The target is shikimate kinase from Alphaproteobacteria: MDKNIKASFDKSDGNSGETPDFVPDQPIVLVGLMGVGKTTVGRRLAKRLGLGFVDADEEIEQAAGLTVEEIFSRFGEDYFRDGERRVIARLMEGERQIIATGGGAFMNDETRALILEKAISIWLDADLETLVKRVARRNTRPLLKTGDPAKILAELAAVRNPVYATAHIHVTGNDSPHEITVEKIIEALQR

The starting binder is a nanobody (VHH), numbered sequentially along its chain: QLQLQESGPGLVKPSETLSLTCTVSGGSINNDNFLWSWIRQPPGKGLEWIGHIFFTGITNYNPSLKNRVTISVDTSKNQFSLKLSSVTAADTAVYYCARLDLGFMALDSRGQGTLVTVSS

Structure prediction before any mutation:
């Protein structure tokens, strides 16, 4: 049985000299570790395809009026994961759009099953050096100051990458420009 | 609610091994969203990271301590432990076990702490 991946070729005439790439019938969900560039790549892909873009963590934060970190600390992981699943489900049933997910979303069995059933899932991967650079630039947490962020990210990748590998499409961005990653995604969607 | 509780001797003689256990309740150690960490605070100083462990047994240690540190996990008992060998007075500190959320790269839970004094 097909993986339920379907792509349609959308040709439009008369659009200001631009021809949009084909647009799949299903929503697109980006999964992968923090630091791989899901939000940046997702926004650019959405612009390229004429689709909306949403970040599931931002949607959760807006709905709760709290940061994701605050939700975890006040209400716990089970509460957060249940809300995350519901938000992602809602986003996939709405307009066709690119949905970036937090790094742990695809690890939840129910959320992963839902994504695999109803969306085109794309695992954005990057090598360890790239991830370390991007995470270090954005974090001032004590662990990164006293620990080895490369070891932490390597451990997380070793556990999570086998699960991310069940996504329909795999794309490696590494230290290349995000536009190269977007081109790879578009090529993969055409197959 | 997740709770972390340190246990073990509060007094250790120099050159011996400091041994602590963290018992986790209200949540599971068998979880890929978290690292299980040991930190300490010597008197009058800031927090010092000792190391952490995934539920799979993969560890990462503070390089200044790594030759003396062993962290282990027992998922069946929902516990993880610290052994610090060859202790000196410099190892006197309040020791905490903690959970680090890998999505935020931040500690989200910590035990009450237990004072371990290294003294003859």
């Amino acid at each position: 049985m097909d993986k339920n991946i379907k792509a349609s070729f959308d040709k439009s005439d008369g659009n200001s000299g631009e021809t949009p790439d084909f647009v799949p019938d299903q929503p697109i969900v980006l999964v992968g570790l923090m630091g791989v560039g899901k939000t940046t790549v997702g926004r650019r892909l959405a612009k390229r395809l004429g689709l909306g873009f949403v970040d599931a963590d931002e949607e959760i934060e807006q709905a709760a009026g709290l940061t994701v970190e605050e939700i975890f600390s006040r209400f716990g992981e089970d509460y957060f994961r249940d809300g995350e699943r519901r938000v992602i489900a809602r986003l996939m049933e709405g307009e066709r759009q690119i949905i970036a997910t937090g790094g742990g979303a695809f690890m939840n069995d129910e959320t992963r099953a839902l994504i695999l059933e109803k969306a085109i899932s794309i695992w954005l991967d990057a090598d360890l050096e790239t991830l370390v650079k991007r995470v270090a630039r954005r974090n001032t947490r004590p662990l990164l100051k006293t620990g080895d962020p490369a070891k932490i990210l390597a451990e997380l990748a070793a556990v999570r990458n086998p699960v991310y590998a069940t996504a329909h499409i795999h794309v490696t961005g590494n230290d290349s420009p995000h536009e190269i990653t977007v081109e790879k995604i578009i090529e993969a969607l055409q197959r | 609610q997740l709770q972390l509780q340190e246990s073990g001797p509060g007094l250790v003689k120099p050159s011996e091994t400091l041994s602590l256990t963290c018992t986790v309740s209200g949540g599971s150690i068998n979880n890929d969203n978290f690292l299980w960490s040991w930190i300490r605070q010597p008197p009058g100083k800031g927090l010092e990271w000792i190391g952490h462990i995934f539920f799979t047994g993969i560890t990462n240690y503070n390089p200044s301590l790594k030759n003396r540190v062993t962290i282990s996990v027992d998922t069946s008992k929902n516990q993880f432990s610290l052994k610090l060998s060859s202790v000196t007075a410099a190892d006197t500190a309040v020791y905490y076990c903690a959970r680090l959320d890998l999505g935020f790269m931040a500690l989200d839970s910590r035990g009450q702490g237990t004072l371990v004094t290294v003294s003859s």

All structures and effects on binding described here are a prediction model's estimates, plausible but not measured.

The first trial, A106K in CDR3, is favored by the calculation. The starting nanobody cannot be placed reliably on the target, whereas the variant docks with K106 forming a salt bridge to target E69. The lysine also lies against the like-charged target R141, but the attraction to E69 presumably outweighs that repulsion. This variant becomes the template, the best design so far, on which further substitutions are made.

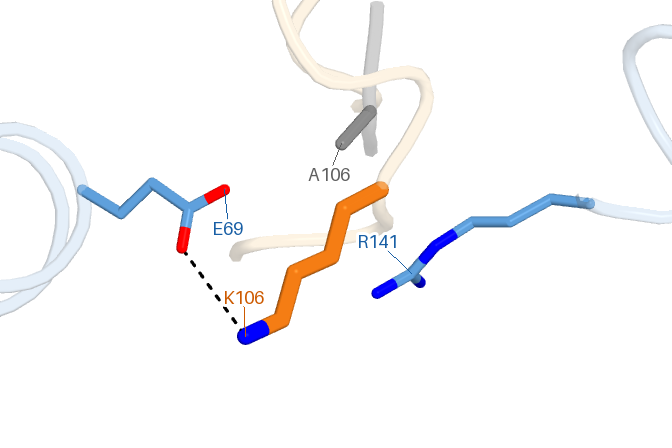
Binder A106K beside target E69 and R141, with the old side chain in gray, the new one in orange and target residues in blue. Here and below, any dashes link polar atoms that lie close in one sampled model; the description keeps to bonds found in a majority of the models.

For F55I/T56H in CDR2, the predicted effect is strongly negative. In the template, F55 rests against target V159 and T56 hydrogen-bonds to target E155, while the variant has no dependable binding position. Either losing the aromatic ring or fitting a bulkier histidine against this helix could be responsible, and both original residues stay.

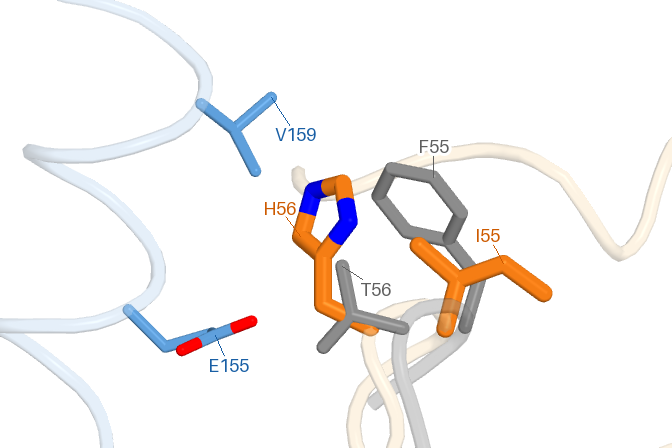
Binder F55I/T56H laid onto the template's pose, with target E155 and V159.

L35F in CDR1 is also strongly disfavored. The leucine makes a hydrophobic contact with target I152, and with phenylalanine the model no longer settles on a complex. The space may suit a branched aliphatic side chain but be too tight for a rigid ring.

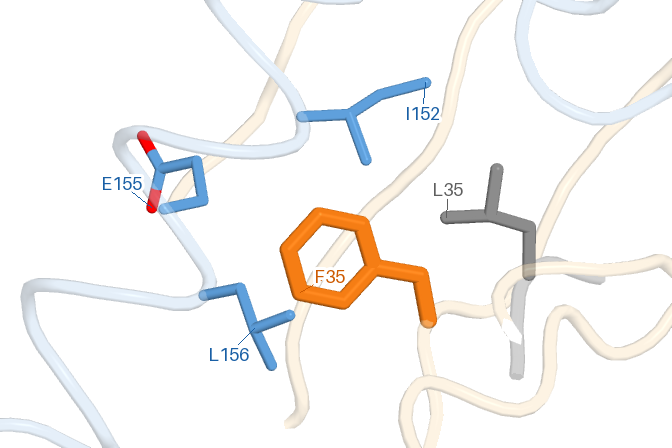
Binder L35F with target I152, E155 and L156.

D101N in CDR3 has a large positive predicted effect. Binder D101 has no persistent partner on the target, and N101 only grazes target F72, so direct contacts do not explain the gain. Asparagine is close to aspartate in shape but neutral, which may lower the cost of burying the loop or ease repulsion from acidic target residues. The template now carries D101N/A106K.

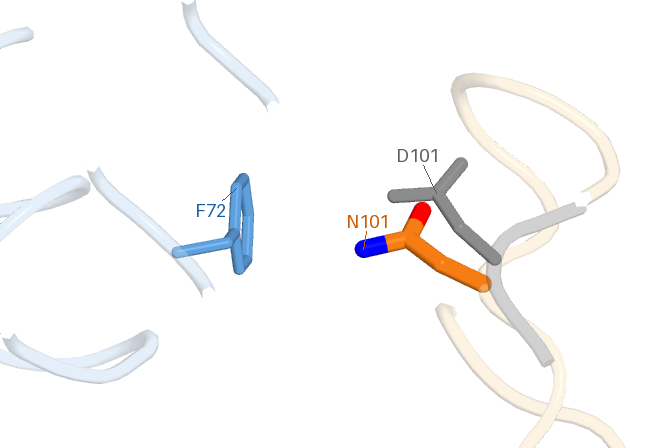
Binder D101N with target F72.

The calculation disfavors F104N in CDR3. The phenylalanine covers target V68, E69 and F72 on a helix, whereas asparagine reaches only E69, to which it hydrogen-bonds. That bond apparently fails to replace the lost nonpolar packing, even with new contacts from binder F34 to target F72 and from binder P63 to target T146.

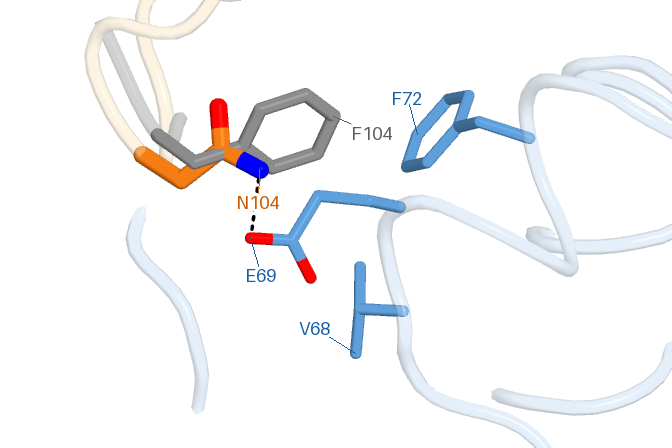
Binder F104N with target V68, E69 and F72.

With N33Y in CDR1, the predicted effect is negative. The asparagine hydrogen-bonds to target E77, R81 and R160. Tyrosine instead lies against target E77, R81, G104 and M107 and bonds to the backbone of target G104 and N108. A compact amide that both donates and accepts hydrogen bonds seems the better match for this cluster of charged side chains, and the template keeps N33.

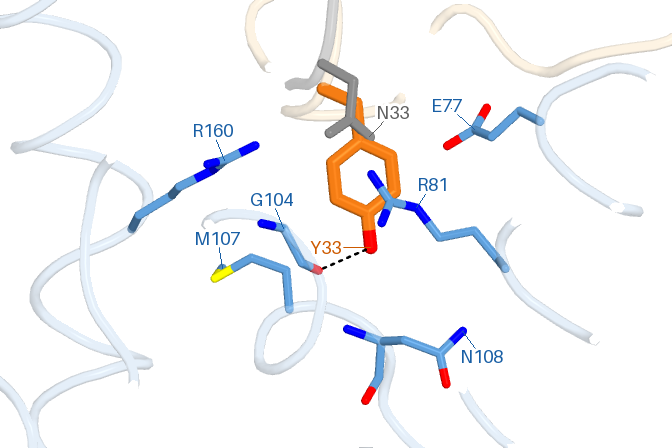
Binder N33Y among target E77, R81, G104, M107, N108 and R160.

At the neighboring CDR1 position, D32W is strongly disfavored. Binder D32 holds target R160 through a salt bridge and a backbone hydrogen bond, which tryptophan exchanges for a contact with target V159. The nanobody also shifts: its F54 leaves target E155 and L156, and its F55 leaves V159, while framework L47 and W49 meet target K145 and binder H52 bonds to E155. Lost charge pairing and added bulk probably both contribute.

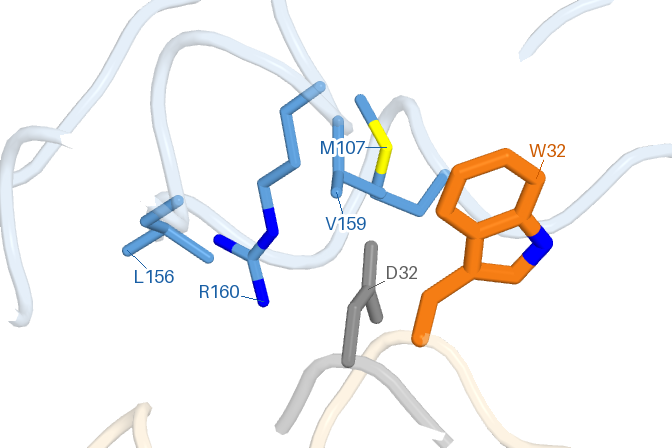
Binder D32W with target M107, L156, V159 and R160.

The CDR3 pair N101G/L107I has a large negative predicted effect. Glycine gives up the faint contact of N101 with target F72, and isoleucine trades the packing of L107 against target L143 for a marginal contact with target L144. Binder F55 also loses target V159, although binder F34 gains F72. A more flexible backbone or a poorly fitting β-branched side chain might disturb the loop, but the trial cannot separate the two.

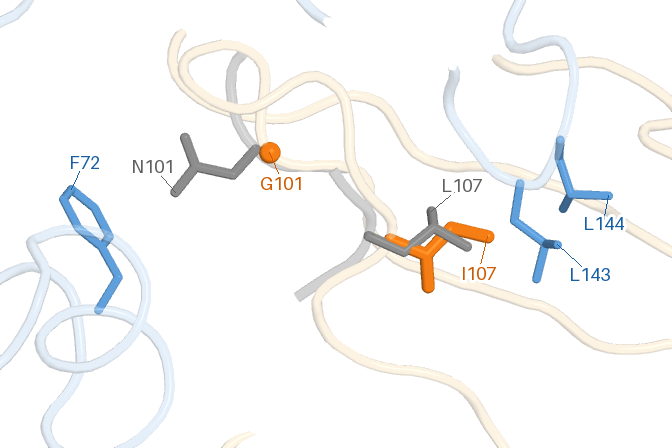
Binder N101G/L107I with target F72, L143 and L144.

N60Y in CDR2 is disfavored by the calculation. The asparagine sits against the target loop at G147 and D148 and bonds to the D148 backbone, whereas tyrosine contacts the adjacent helix at K151 and I152. Binder H52 loses target I152 and binder L102 loses target L156, suggesting that the ring finds room at the expense of other packing.

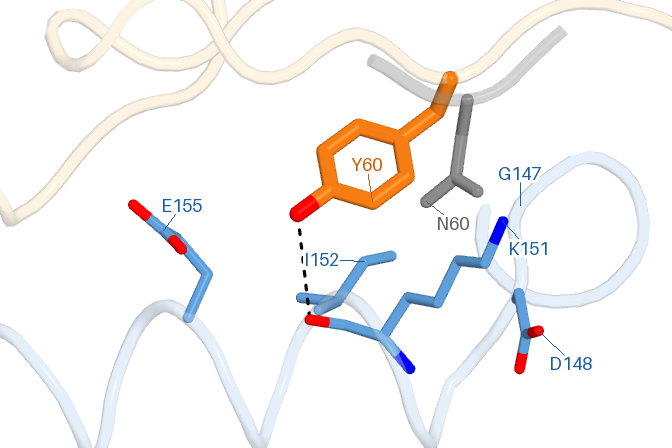
Binder N60Y with target G147, D148, K151, I152 and E155.

The prediction for L102Y in CDR3 is negative. Leucine contacts target L156, and tyrosine keeps that contact while adding target I152 and L153. Binder F34 gains target F72 as well. These contacts do not account for the result, though burying a hydroxyl group among aliphatic side chains may carry a cost.

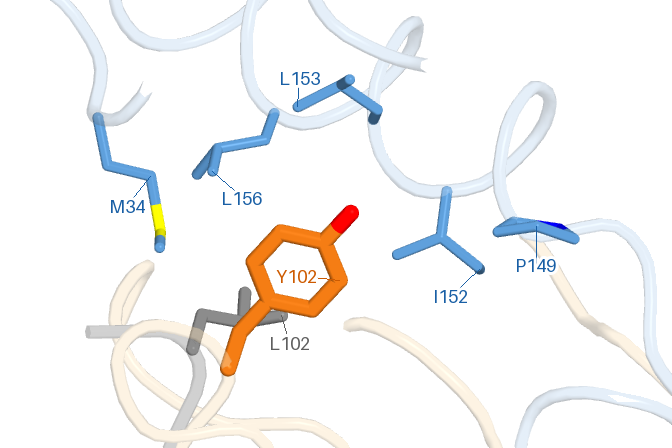
Binder L102Y with target I152, L153, L156 and nearby residues.

The calculation strongly disfavors L100D in CDR3. Although the leucine makes no consistent contact with the target, the aspartate variant cannot be docked with any certainty. L100 may support the conformation of the loop from within the nanobody, a role that a small charged side chain would fill poorly.

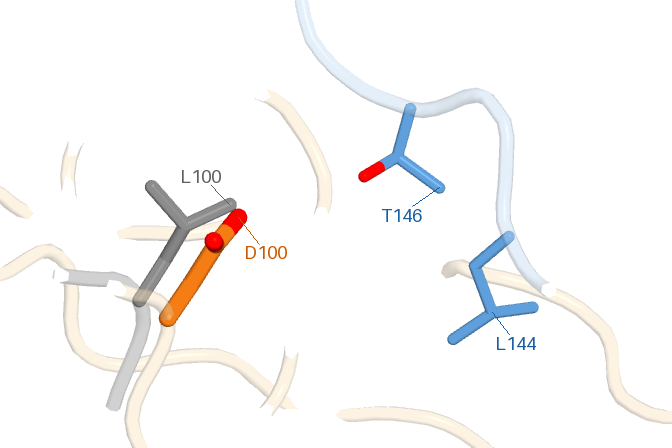
Binder L100D with target L144 and T146.

F104H in CDR3 has a negative predicted effect. Histidine retains the contact with target V68 but loses those that phenylalanine makes with E69 and F72. Together with F104N, this suggests that the helix prefers a large nonpolar side chain, and that a smaller, more polar ring is insufficient.

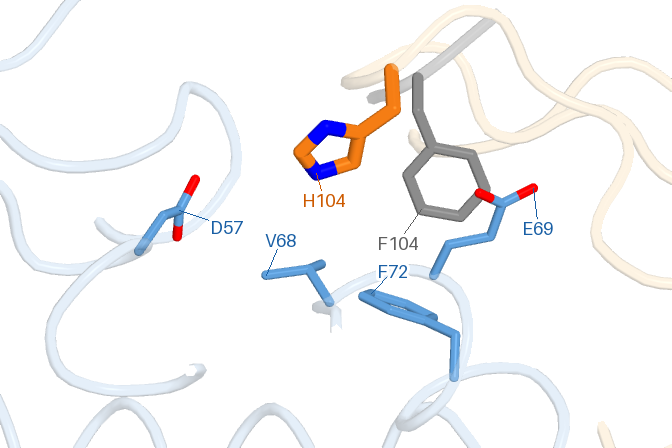
Binder F104H with target D57, V68, E69 and F72.

D32H/N33Y in CDR1 is strongly disfavored. Binder H32 hydrogen-bonds to target R160 and touches target M107 and V159, but the salt bridge is gone. Binder Y33 again replaces the asparagine's bonds to charged side chains with packing and a bond to the backbone of target G104. Because N33Y alone costs less on the same template, D32H appears to add to the penalty, plausibly by removing the negative charge.

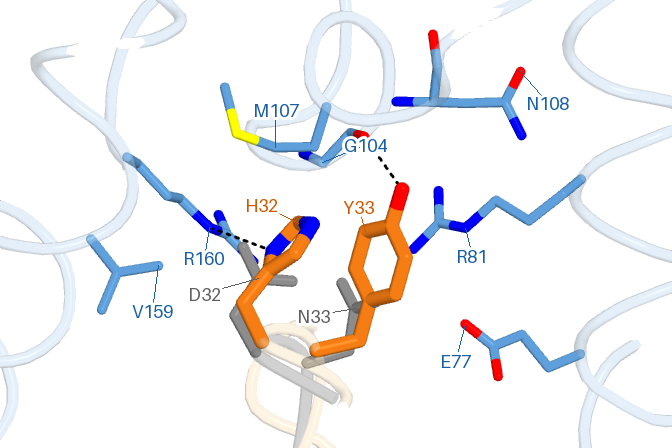
Binder D32H/N33Y with target E77, R81, G104, M107, V159 and R160.

For N33Y/T59I, spanning CDR1 and CDR2, the predicted effect is negative. The tyrosine lies against target F72, E77 and R81 without the asparagine's hydrogen bonds, and I59 loses the backbone bond that T59 makes to target K151. The nanobody moves, breaking the links from its D32, T56 and L102 to target R160, E155 and L156, respectively. New contacts from binder F34, N60 and M105 to target F72, E155 and M34 apparently do not compensate. The template remains D101N/A106K.

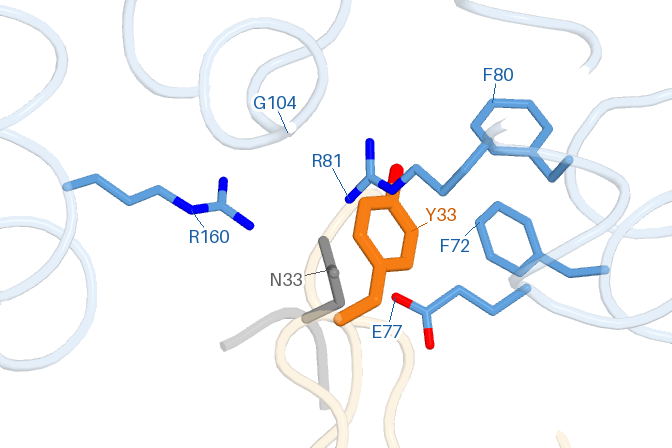
Binder N33Y with target F72, E77, F80, R81, G104 and R160.

N31S/I58S, also in CDR1 and CDR2, is favored by the calculation. Binder S31 preserves the hydrogen bond of N31 to target E77. Whereas binder I58 leans on target K151 and E155, S58 contacts only E155 and hydrogen-bonds to it, so a small hydroxyl side chain may suit this charged surface. Elsewhere, binder F34 gains target F72, binder N33 and T56 lose their respective bonds to E77 and E155, and binder D32 comes near the like-charged E77. Neither substitution can be credited alone, and both enter the template.

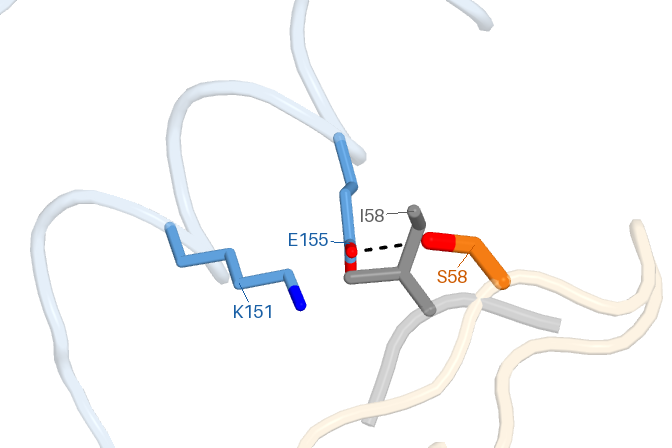
Binder I58S with target K151 and E155.

D32H/N60Y, in the same two loops, has a strongly negative predicted effect. Histidine avoids the nearby negative charge of target E77 as a source of repulsion, touches target M107 and hydrogen-bonds to target R160, but it forfeits the salt bridge. Binder N60 now contacts target K151, and tyrosine adds target I152, while binder N33 regains its bond to E77. The lost salt bridge is a plausible cause, as in the other D32 variants, although N60Y is disfavored alone on the previous template and may contribute.

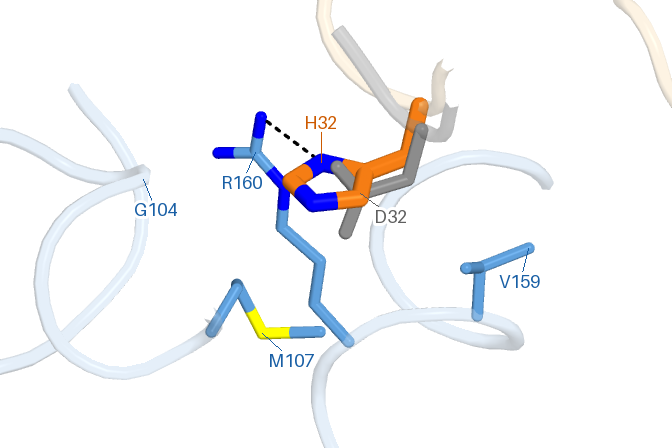
Binder D32H with target G104, M107, V159 and R160.

The best design overall carries N31S/I58S/D101N/A106K, is strongly favored over the starting nanobody and has a confidently predicted interface: QLQLQESGPGLVKPSETLSLTCTVSGGSINSDNFLWSWIRQPPGKGLEWIGHIFFTGSTNYNPSLKNRVTISVDTSKNQFSLKLSSVTAADTAVYYCARLNLGFMKLDSRGQGTLVTVSS

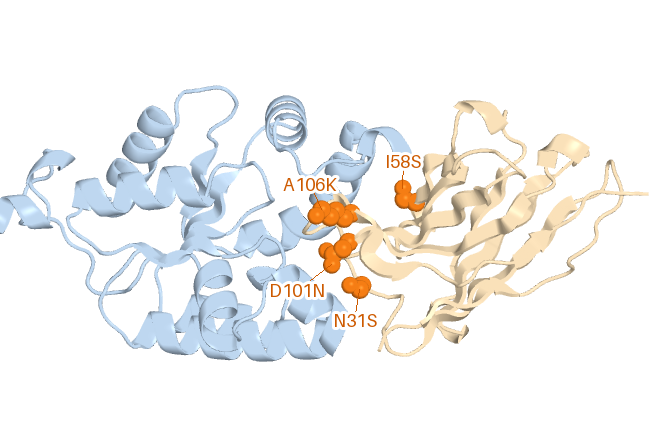
The whole final complex, with the target in pale blue, the binder in pale orange and the side chains that differ from the start as orange spheres.

Against this target, the predictions favor a binder that pairs with exposed charges and covers the nonpolar helix surfaces. The salt bridges come from an aspartate at binder position 32, facing target R160, and a lysine at 106, facing target E69. Compact polar residues supply hydrogen bonds: binder N33 to target R81 and R160, and binder S31 and S58, tested only together, to target E77 and E155. The hydrophobic contacts call for a large nonpolar ring at binder 104 over target V68 and F72, and for leucine at binder 35 against target I152. Binder F54 and F55 extend this packing along the target helix to V159, with further contacts from binder F34, W49, H52 and M105, although none of these is varied alone.

The predictions also prefer neutral asparagine to aspartate at binder 101 and leucine to aspartate at 100, even though these positions have little or no contact with the target. They disfavor giving up the charge at binder 32, placing polar residues at 104, and introducing aromatic side chains at 32, 33, 35, 60 or 102, even where the larger residue reaches more of the target.